Q: What are the two sequences?

A: The target, a putative helicase from a viral metagenome, or possibly one domain of it: MRGIVVSPRAYKPTQMPRMWDEEMAVNHSIEAEEGVLGCLLLDWMQAEPEKVTRVMVSLKPKHFYREKNRWVYDACQALYKGGHPIDQVTVTHELEKQGKLEAVGGAAYLSHILSISTVPLNVEHYARIIRDCYNERRNGH

The starting design, a 70-residue minibinder: SITEEDMERLIYIIRRLKALLQSPDANSEANKKQRRKLRKELAKIFSKLMKAAEDDDDEAAEKLLALLNQ

Predicted structure:
């Protein structure tokens, strides 16, 4: 059932049914975003360095939906580019250096990610989900 | 710009890091020192790669990804 029926952007009813809003829900995955970040924060070298490098090459901060997740990932990439370990302490320091620590909610946000994550061993699966969601948002699905 | 030798060196460094992490002596000071050295070399090559990718030249990145999947 591949419809080419494209609703024009100008087609916006003044009253949107509540059910329609809920059914058009998700072009992002906070679970995937937290999954990638959790993997990187705990022990990026122990997540298999070739996988981490593949993620760092293919996943960019702009792919993240949540702005504070973009900033956390950007800090992870800055550390990786400097040859530094990535963990809660180093990422907190890098965010402070970039002037973004308060904006992400402080070190407590990183603790939150660690406290609610069972660290997934398949960081590349979550990274693919993030990229797919970004592409969906960009293409206006 | 990133060269074929840069790509080969990057692949070597990544494989070497994995071997060191999987070694029974992964926690030894010698192993940690070698991994720090390799991370610094990796960072230099990775920075060259990411500059190329910023200019929408994803060919080098795609080639690296293909080589890493072997």
């Amino acid at each position: 059932m591949r419809g080419i029926v494209v609703s024009p952007r100008a087609y916006k009813p003044t009253q949107m049914p509540r059910m329609w809003d809920e059914e058009m829900a998700v072009n992002h995955s906070i679970e995937a975003e937290e999954g990638v970040l959790g993997c990187l924060l705990l022990d990026w070298m122990q997540a298999e360095p070739e996988k981490v490098t593949r993620v760092m090459v293919s996943l960019k901060p702009k792919h993240f939906y949540r702005e504070k997740n973009r900033w956390v990932y950007d800090a992870c990439q800055a550390l990786y580019k400097g040859g530094h370990p990535i963990d809660q302490v180093t990422v907190t320091h890098e965010l402070e250096k970039q002037g973004k620590l308060e904006a992400v909610g402080g070190a407590a946000y990183l603790s939150h990610i660690l406290s609610i994550s069972t660290v997934p061993l398949n960081v590349e699966h979550y990274a693919r989900i993030i990229r797919d969601c970004y592409n969906e948002r960009r293409n206006g699905h | 710009s990133i060269t074929e030798e840069d790509m080969e060196r990057l692949i070597y460094i990544i494989r070497r890091l994995k071997a060191l992490l999987q070694s029974p002596d992964a926690n030894s000071e010698a192993n940690k020192k070698q991994r720090r050295k390799l991370r610094k070399e990796l960072a230099k090559i990775f920075s060259k790669l990411m500059k190329a990718a910023e200019d929408d030249d994803d060919e080098a990145a795609e080639k690296l990804l293909a080589l890493l999947n072997q």

Q: Where do they meet?

A: The binder's three helices face a largely helical target surface, including Pro49, Glu50, Thr53, Arg54, Val57, Tyr80 and Lys81, with a loop at Gly83. Every structure and binding outcome here is predicted, not measured.

Q: The first step is Q22R+F46Y. Binder Gln22, in helix 1, has no steady contact, while Phe46, in helix 2, rests against target Met56, Val57, Tyr80 and Lys81. Does binding get worse or better?

A: Much worse, most likely. The variant finds no reliable placement, so there are no contacts to explain it, and neither change can be singled out.

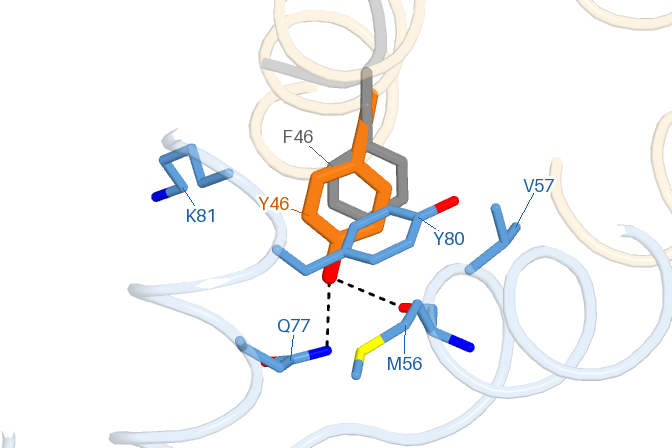
F46Y beside target Met56, Val57, Tyr80 and Lys81, with the old side chain gray, the new one orange and target residues blue. Throughout, dashed lines are the polar contacts of just the one model drawn; the text counts only contacts that most of the models share.

Q: Binder Leu21, in helix 1, lies against target Met45 and Pro49. How does L21M compare with the starting design?

A: It probably underperforms. Met21 keeps Met45 but leaves Pro49. Binder Leu17 also loses Pro49, and binder Lys18 loses its salt bridge to target Glu50. In this setting, the unbranched side chain seems to loosen helix 1.

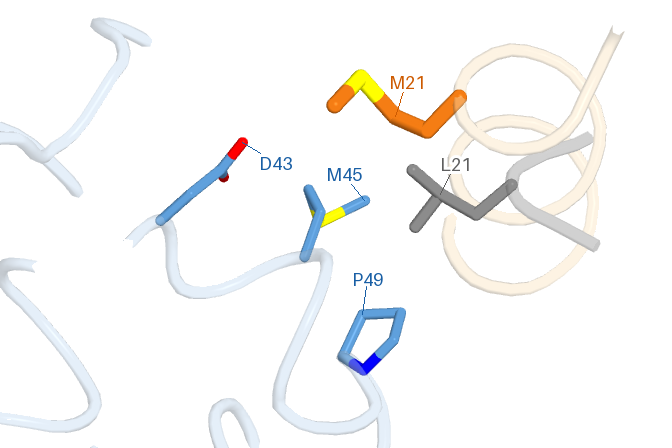
L21M near target Met45 and Pro49.

Q: Binder Leu17 and Lys18 both touch target Pro49, and Lys18 pairs with Glu50. Which way does binding move with L17P+K18Q?

A: Sharply downward in the prediction, with no dependable complex. Proline may distort helix 1, and glutamine cannot form a salt bridge, so either could be responsible.

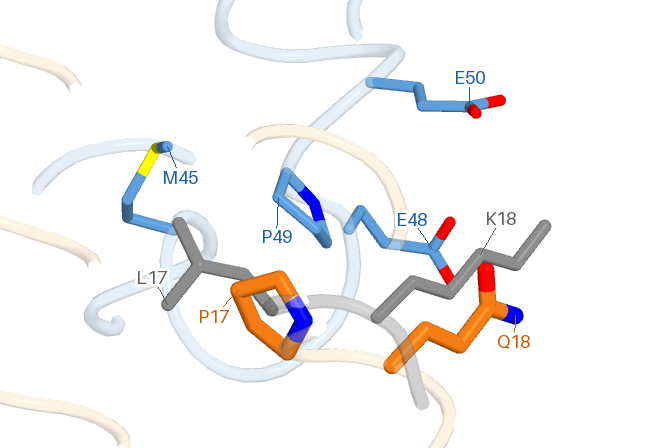
L17P+K18Q near target Glu48, Pro49 and Glu50.

Q: L17Q+D58A replaces that same leucine and binder Asp58, in helix 3, which only grazes target Lys60. Worse or better?

A: Far worse, most likely, and the binder's position becomes uncertain. Like proline, glutamine removes leucine's hydrophobic bulk near target Pro49. That is a plausible cause, though D58A may contribute.

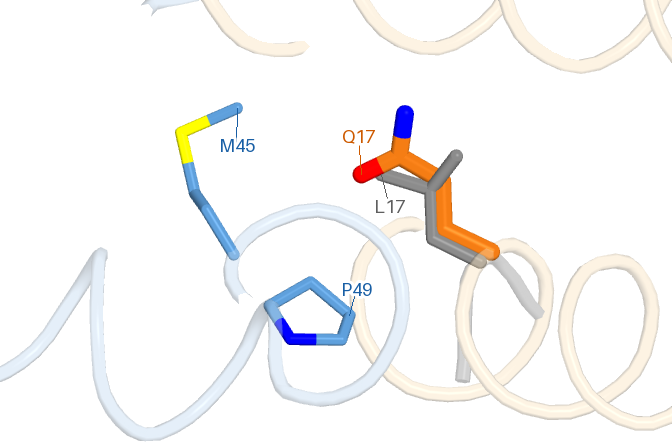
L17Q near target Met45 and Pro49.

Q: Binder Ile14, in helix 1, meets target Glu50 and Thr53, and Ala43, in helix 2, meets Lys81 and Gly82. How does I14N+A43W measure up?

A: It probably falls far short, with no convincing docking. Asparagine makes a hydrophobic contact polar, while tryptophan may not fit where alanine did. Their effects cannot be separated.

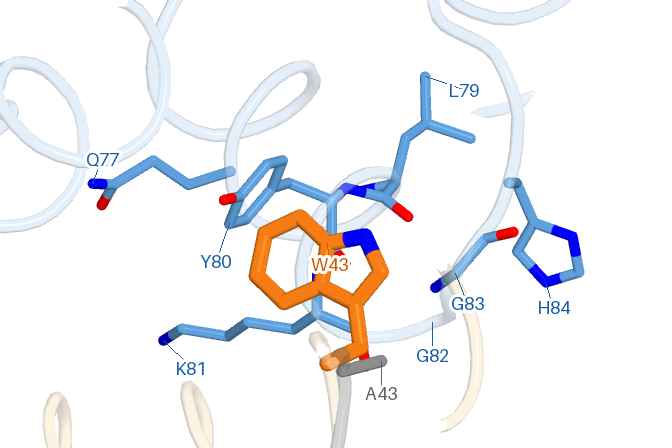
A43W laid onto the earlier design's pose, near target Tyr80, Lys81, Gly82 and Gly83.

Q: F46Y+S47N changes the binder phenylalanine that faces target Val57 and Tyr80, along with Ser47, which brushes Lys81. Which direction does binding take?

A: Upward, by prediction, making this the current lead. Tyr46 keeps the ring's contacts and hydrogen-bonds to target Gln77 and the Met56 backbone. Asn47 bonds to the backbone of target Lys81. Added polar bonds around a preserved aromatic contact plausibly help, though neither change is isolated. Evidently the first step did not rule out tyrosine.

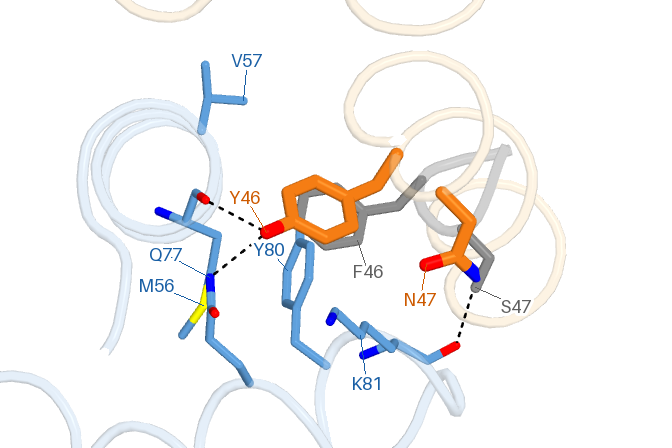
F46Y+S47N among target Met56, Val57, Gln77, Tyr80 and Lys81.

Q: In the current lead, binder Leu21 touches target Ala47 and Pro49, and the binder's loop residue Glu54 has no lasting contact. Is L21M+E54D worse or better?

A: Better, most likely, and both changes carry forward. Met21 lies against target Gln46 and Ala47, while Asp54 just reaches Lys60. Since L21M alone was unfavorable earlier, the difference may come from E54D or the altered helix 2. The contacts do not settle it.

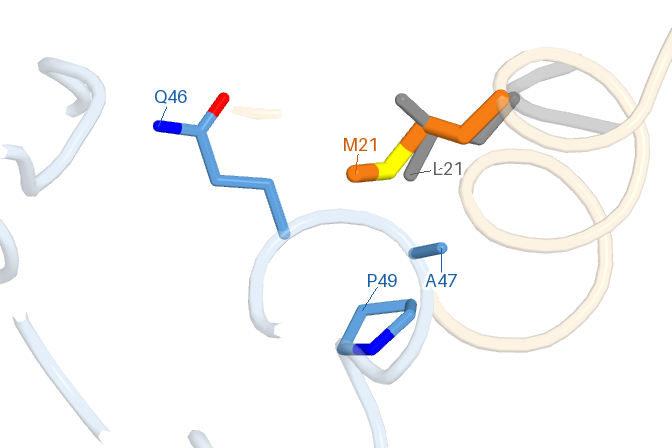
L21M beside target Gln46, Ala47 and Pro49.

Q: In helix 2, binder Lys40 skims target Gly83 and Leu42 leans on Tyr80. How does K40R+L42P compare with the current lead?

A: It probably does far worse, with no trustworthy binding position. Lysine to arginine keeps the charge, so the likelier culprit is proline, which lacks the backbone hydrogen a helix needs.

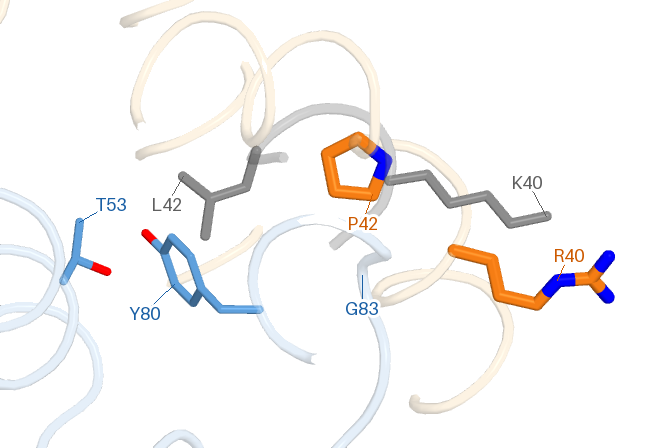
K40R+L42P near target Thr53, Tyr80 and Gly83.

Q: Binder Arg39 touches target Pro85 and hydrogen-bonds to the Gly83 backbone. Leu68, in helix 3, touches target Arg54 and bonds to it through its backbone. Where does R39Y+L68W move binding?

A: Steeply downward, as modelled, and no clear complex emerges. Tyrosine may fail to replace arginine's bond to the loop, or tryptophan may crowd target Arg54.

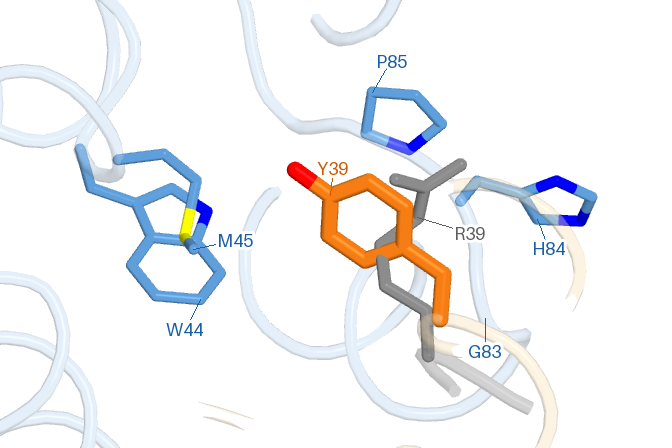
R39Y near target Gly83, His84 and Pro85.

Q: Binder Ala43 touches target Lys81, and Asn69, at the end of helix 3, hydrogen-bonds to target Arg54. Does A43V+N69D make binding worse or better?

A: Much worse, most likely, without a reliable placement. Valine is bulkier than alanine and less suited to a helix, which could matter, but aspartate's share is unknown.

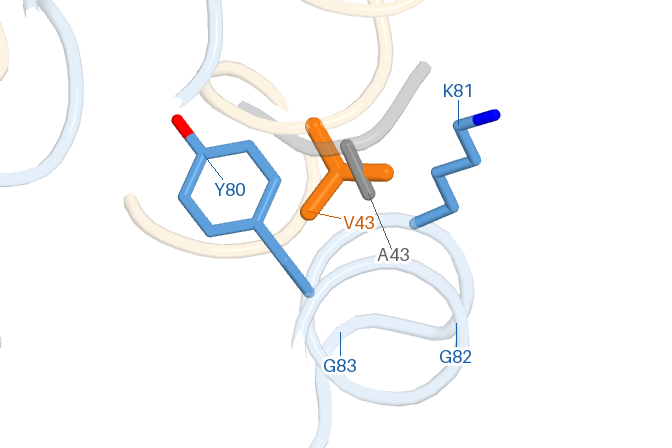
A43V near target Tyr80, Lys81, Gly82 and Gly83.

Q: Binder Lys18 now forms a salt bridge with target Glu48 and touches Pro49. How does K18R fare against the current lead?

A: It probably underperforms. Arg18 keeps Pro49 but loses the salt bridge, and closer contact between binder Asn69 and target Arg54 does not compensate. The charge is unchanged, so lysine's geometry may suit Glu48 better.

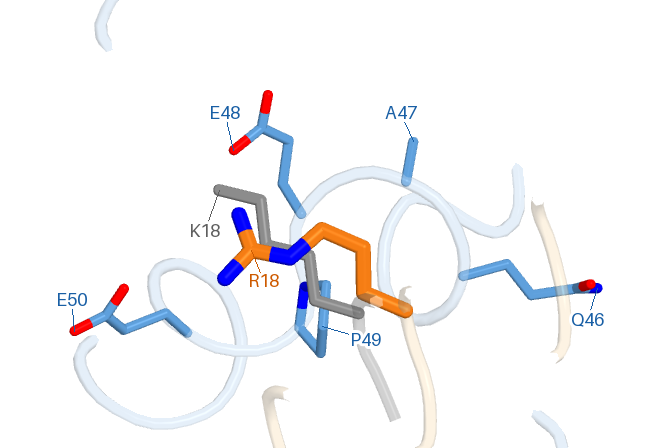
K18R near target Glu48, Pro49 and Glu50.

Q: Binder Leu42 sits against target Tyr80. Which direction does binding move with L42F?

A: Upward, the prediction says, and this becomes the current lead. Phe42 stays against Tyr80, where a broader aromatic surface probably fits well. Binder Asp58 gains a salt bridge to target Lys60, and binder Leu68 reaches Thr53. The gain comes even though binder Ala43 leaves target Lys81 and Tyr46 loses its contact and bond with target Met56.

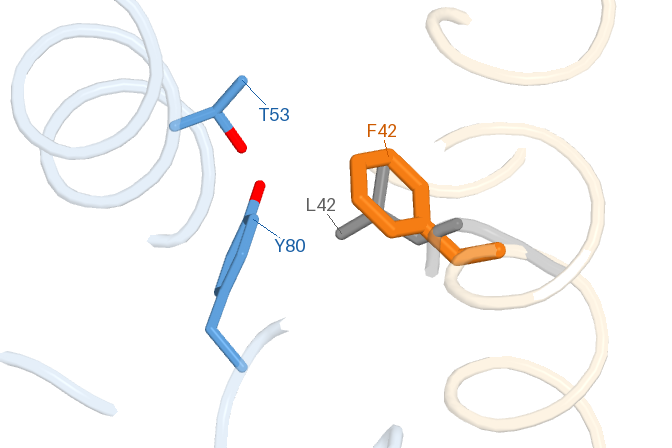
L42F beside target Thr53 and Tyr80.

Q: K18R+Q22R changes the binder lysine paired with target Glu48 and a glutamine with no steady partner. Worse or better?

A: Most likely neither, so the current lead stays. Arg18 touches target Pro49 and pairs with Glu50, while Arg22 takes over Glu48 and bonds to the Ala47 backbone. Arg22 may be making up for what the lysine provided.

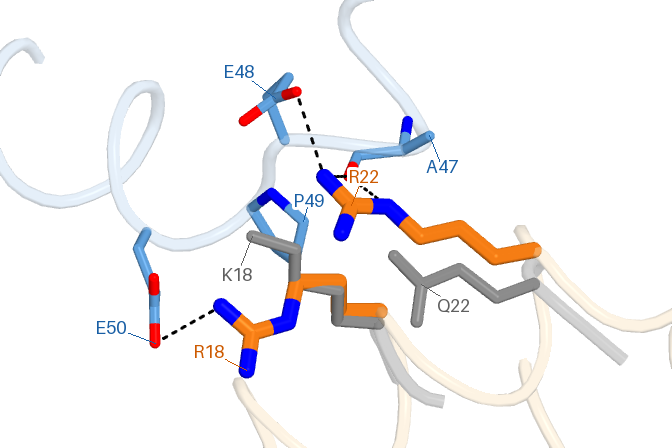
K18R+Q22R near target Ala47, Glu48, Pro49 and Glu50.

Q: Binder Asn69 hydrogen-bonds to target Arg54. How does N69L compare?

A: It probably falls far below the current lead. Leu69 still touches Arg54, but its side chain cannot hydrogen-bond. With no other change involved, this suggests that the polar bond matters much more than simple contact.

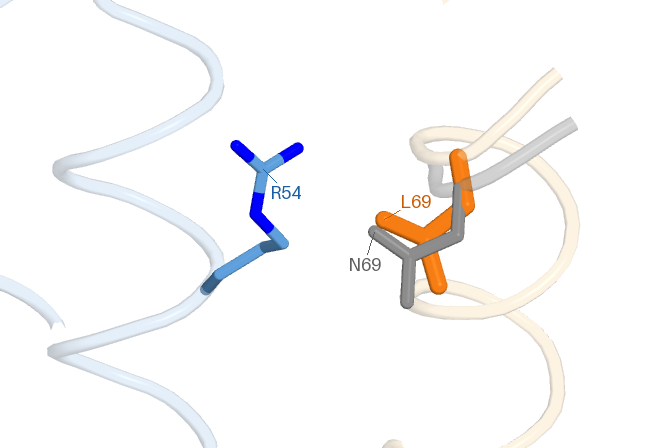
N69L beside target Arg54.

Q: K18R+N69D alters the binder's links to both target Glu48 and Arg54. Which way does binding go?

A: Downward, in the prediction, although Arg18 forms a salt bridge with target Glu50 and Asp69 forms one with Arg54. K18R alone was unfavorable earlier, so aspartate need not be at fault. New charge pairs do not guarantee a gain.

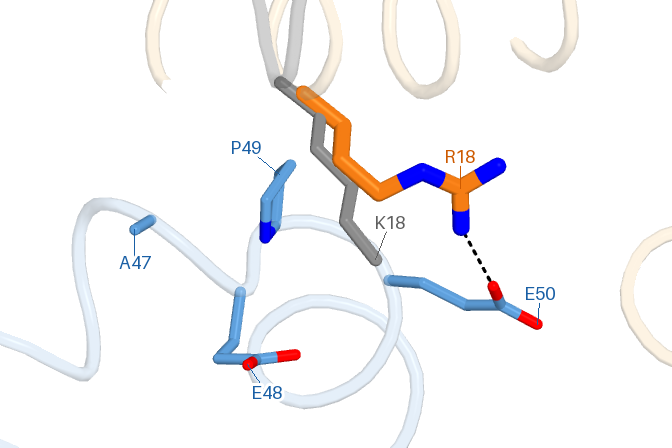
K18R near target Glu48, Pro49 and Glu50.

Q: Binder Ile14 now rests against target Pro49, Glu50 and Thr53, and Asn69 still bonds to Arg54. Is I14A+N69D worse or better?

A: Far worse, most likely. The binder shifts, Ala14 only grazes target Trp44, Pro49 and Thr53, and Asp69 lands near the like-charged target Glu124. Binder Met7 and Ile11 find new contacts, but Met21 trades target Gln46 and Ala47 for Met45, and Arg39 loses its bond to target Gly83. Isoleucine's bulk may be what holds the alignment.

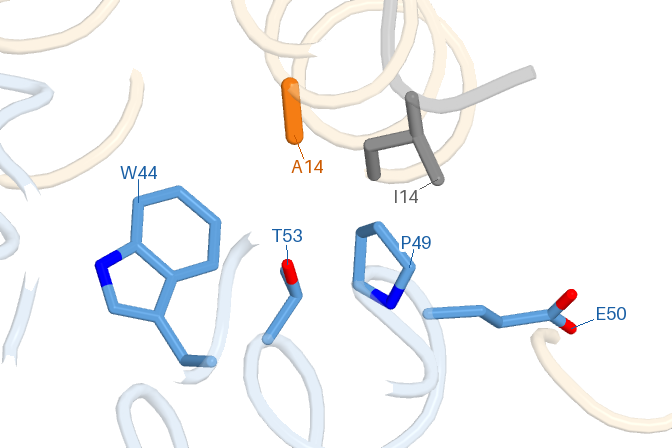
I14A near target Trp44, Pro49, Glu50 and Thr53.

Q: I14A+K18R changes that isoleucine and the binder lysine at target Glu48. How does it stand against the current lead?

A: It probably does far worse, with no credible docking. Other variants with Arg18 stay in place, which points toward the missing isoleucine.

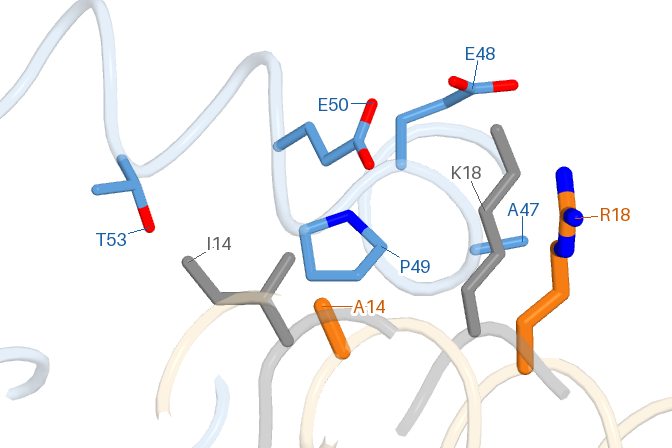
I14A+K18R laid onto the earlier design's pose, near target Glu48, Pro49, Glu50 and Thr53.

Q: I14A+Q22R combines the same isoleucine change with one at the binder's unengaged Gln22. Which direction does binding move?

A: Far downward, as predicted, again with no settled position. I14A never appears alone, but large losses with different partners suggest that alanine is too small to cover this patch.

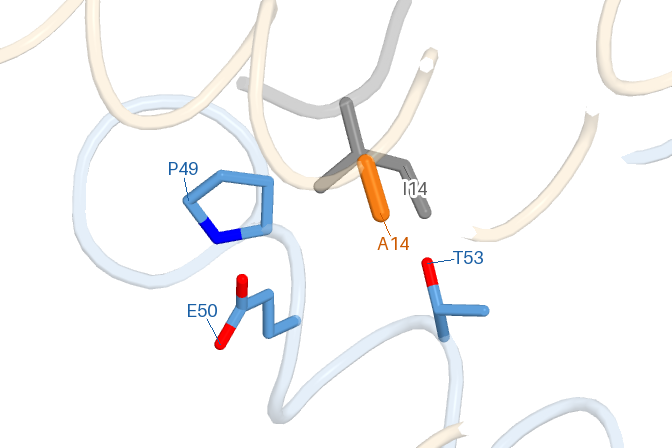
I14A near target Pro49, Glu50 and Thr53.

Q: Which design is best overall?

A: The one carrying L21M+L42F+F46Y+S47N+E54D. It is predicted to bind far better than the start, with a confidently modelled interface.

Its sequence is: SITEEDMERLIYIIRRLKALMQSPDANSEANKKQRRKLRKEFAKIYNKLMKAADDDDDEAAEKLLALLNQ

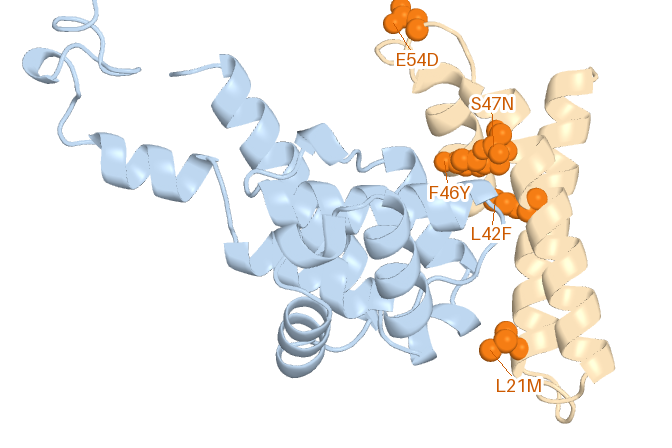
The final complex, with the target pale blue, the binder pale orange and side chains that differ from the start shown as orange spheres.

Q: What does this target want from a binder?

A: The predictions favor hydrophobic contacts edged by well-placed polar bonds. On binder helix 1, that means a bulky Ile14 against target Pro49, Glu50 and Thr53, and Lys18 pairing with Glu48. Met21 suits target Gln46 and Ala47, but its value depends on context.

On helix 2, they favor aromatic Phe42 and Tyr46 around target Tyr80, with Tyr46 also covering Val57 and Lys81. Binder Arg39, Lys40 and Asn47 supply hydrogen bonds to the backbone of target Gly83, Gly82 and Lys81, respectively.

On helix 3, they favor small or aliphatic side chains, Ala61, Leu64, Leu65 and Leu68, along target Thr53, Arg54 and Val57. Binder Asp58 pairs with target Lys60, and Asn69 provides a polar partner for Arg54.

The clearest change to avoid is leucine at binder position 69, and arginine at 18 brings no predicted gain. On evidence from paired changes only, the predictions also disfavor proline within the helices, small or polar residues at 14, loss of leucine at 17, larger residues at 43, and aromatic rings at 39 and 68.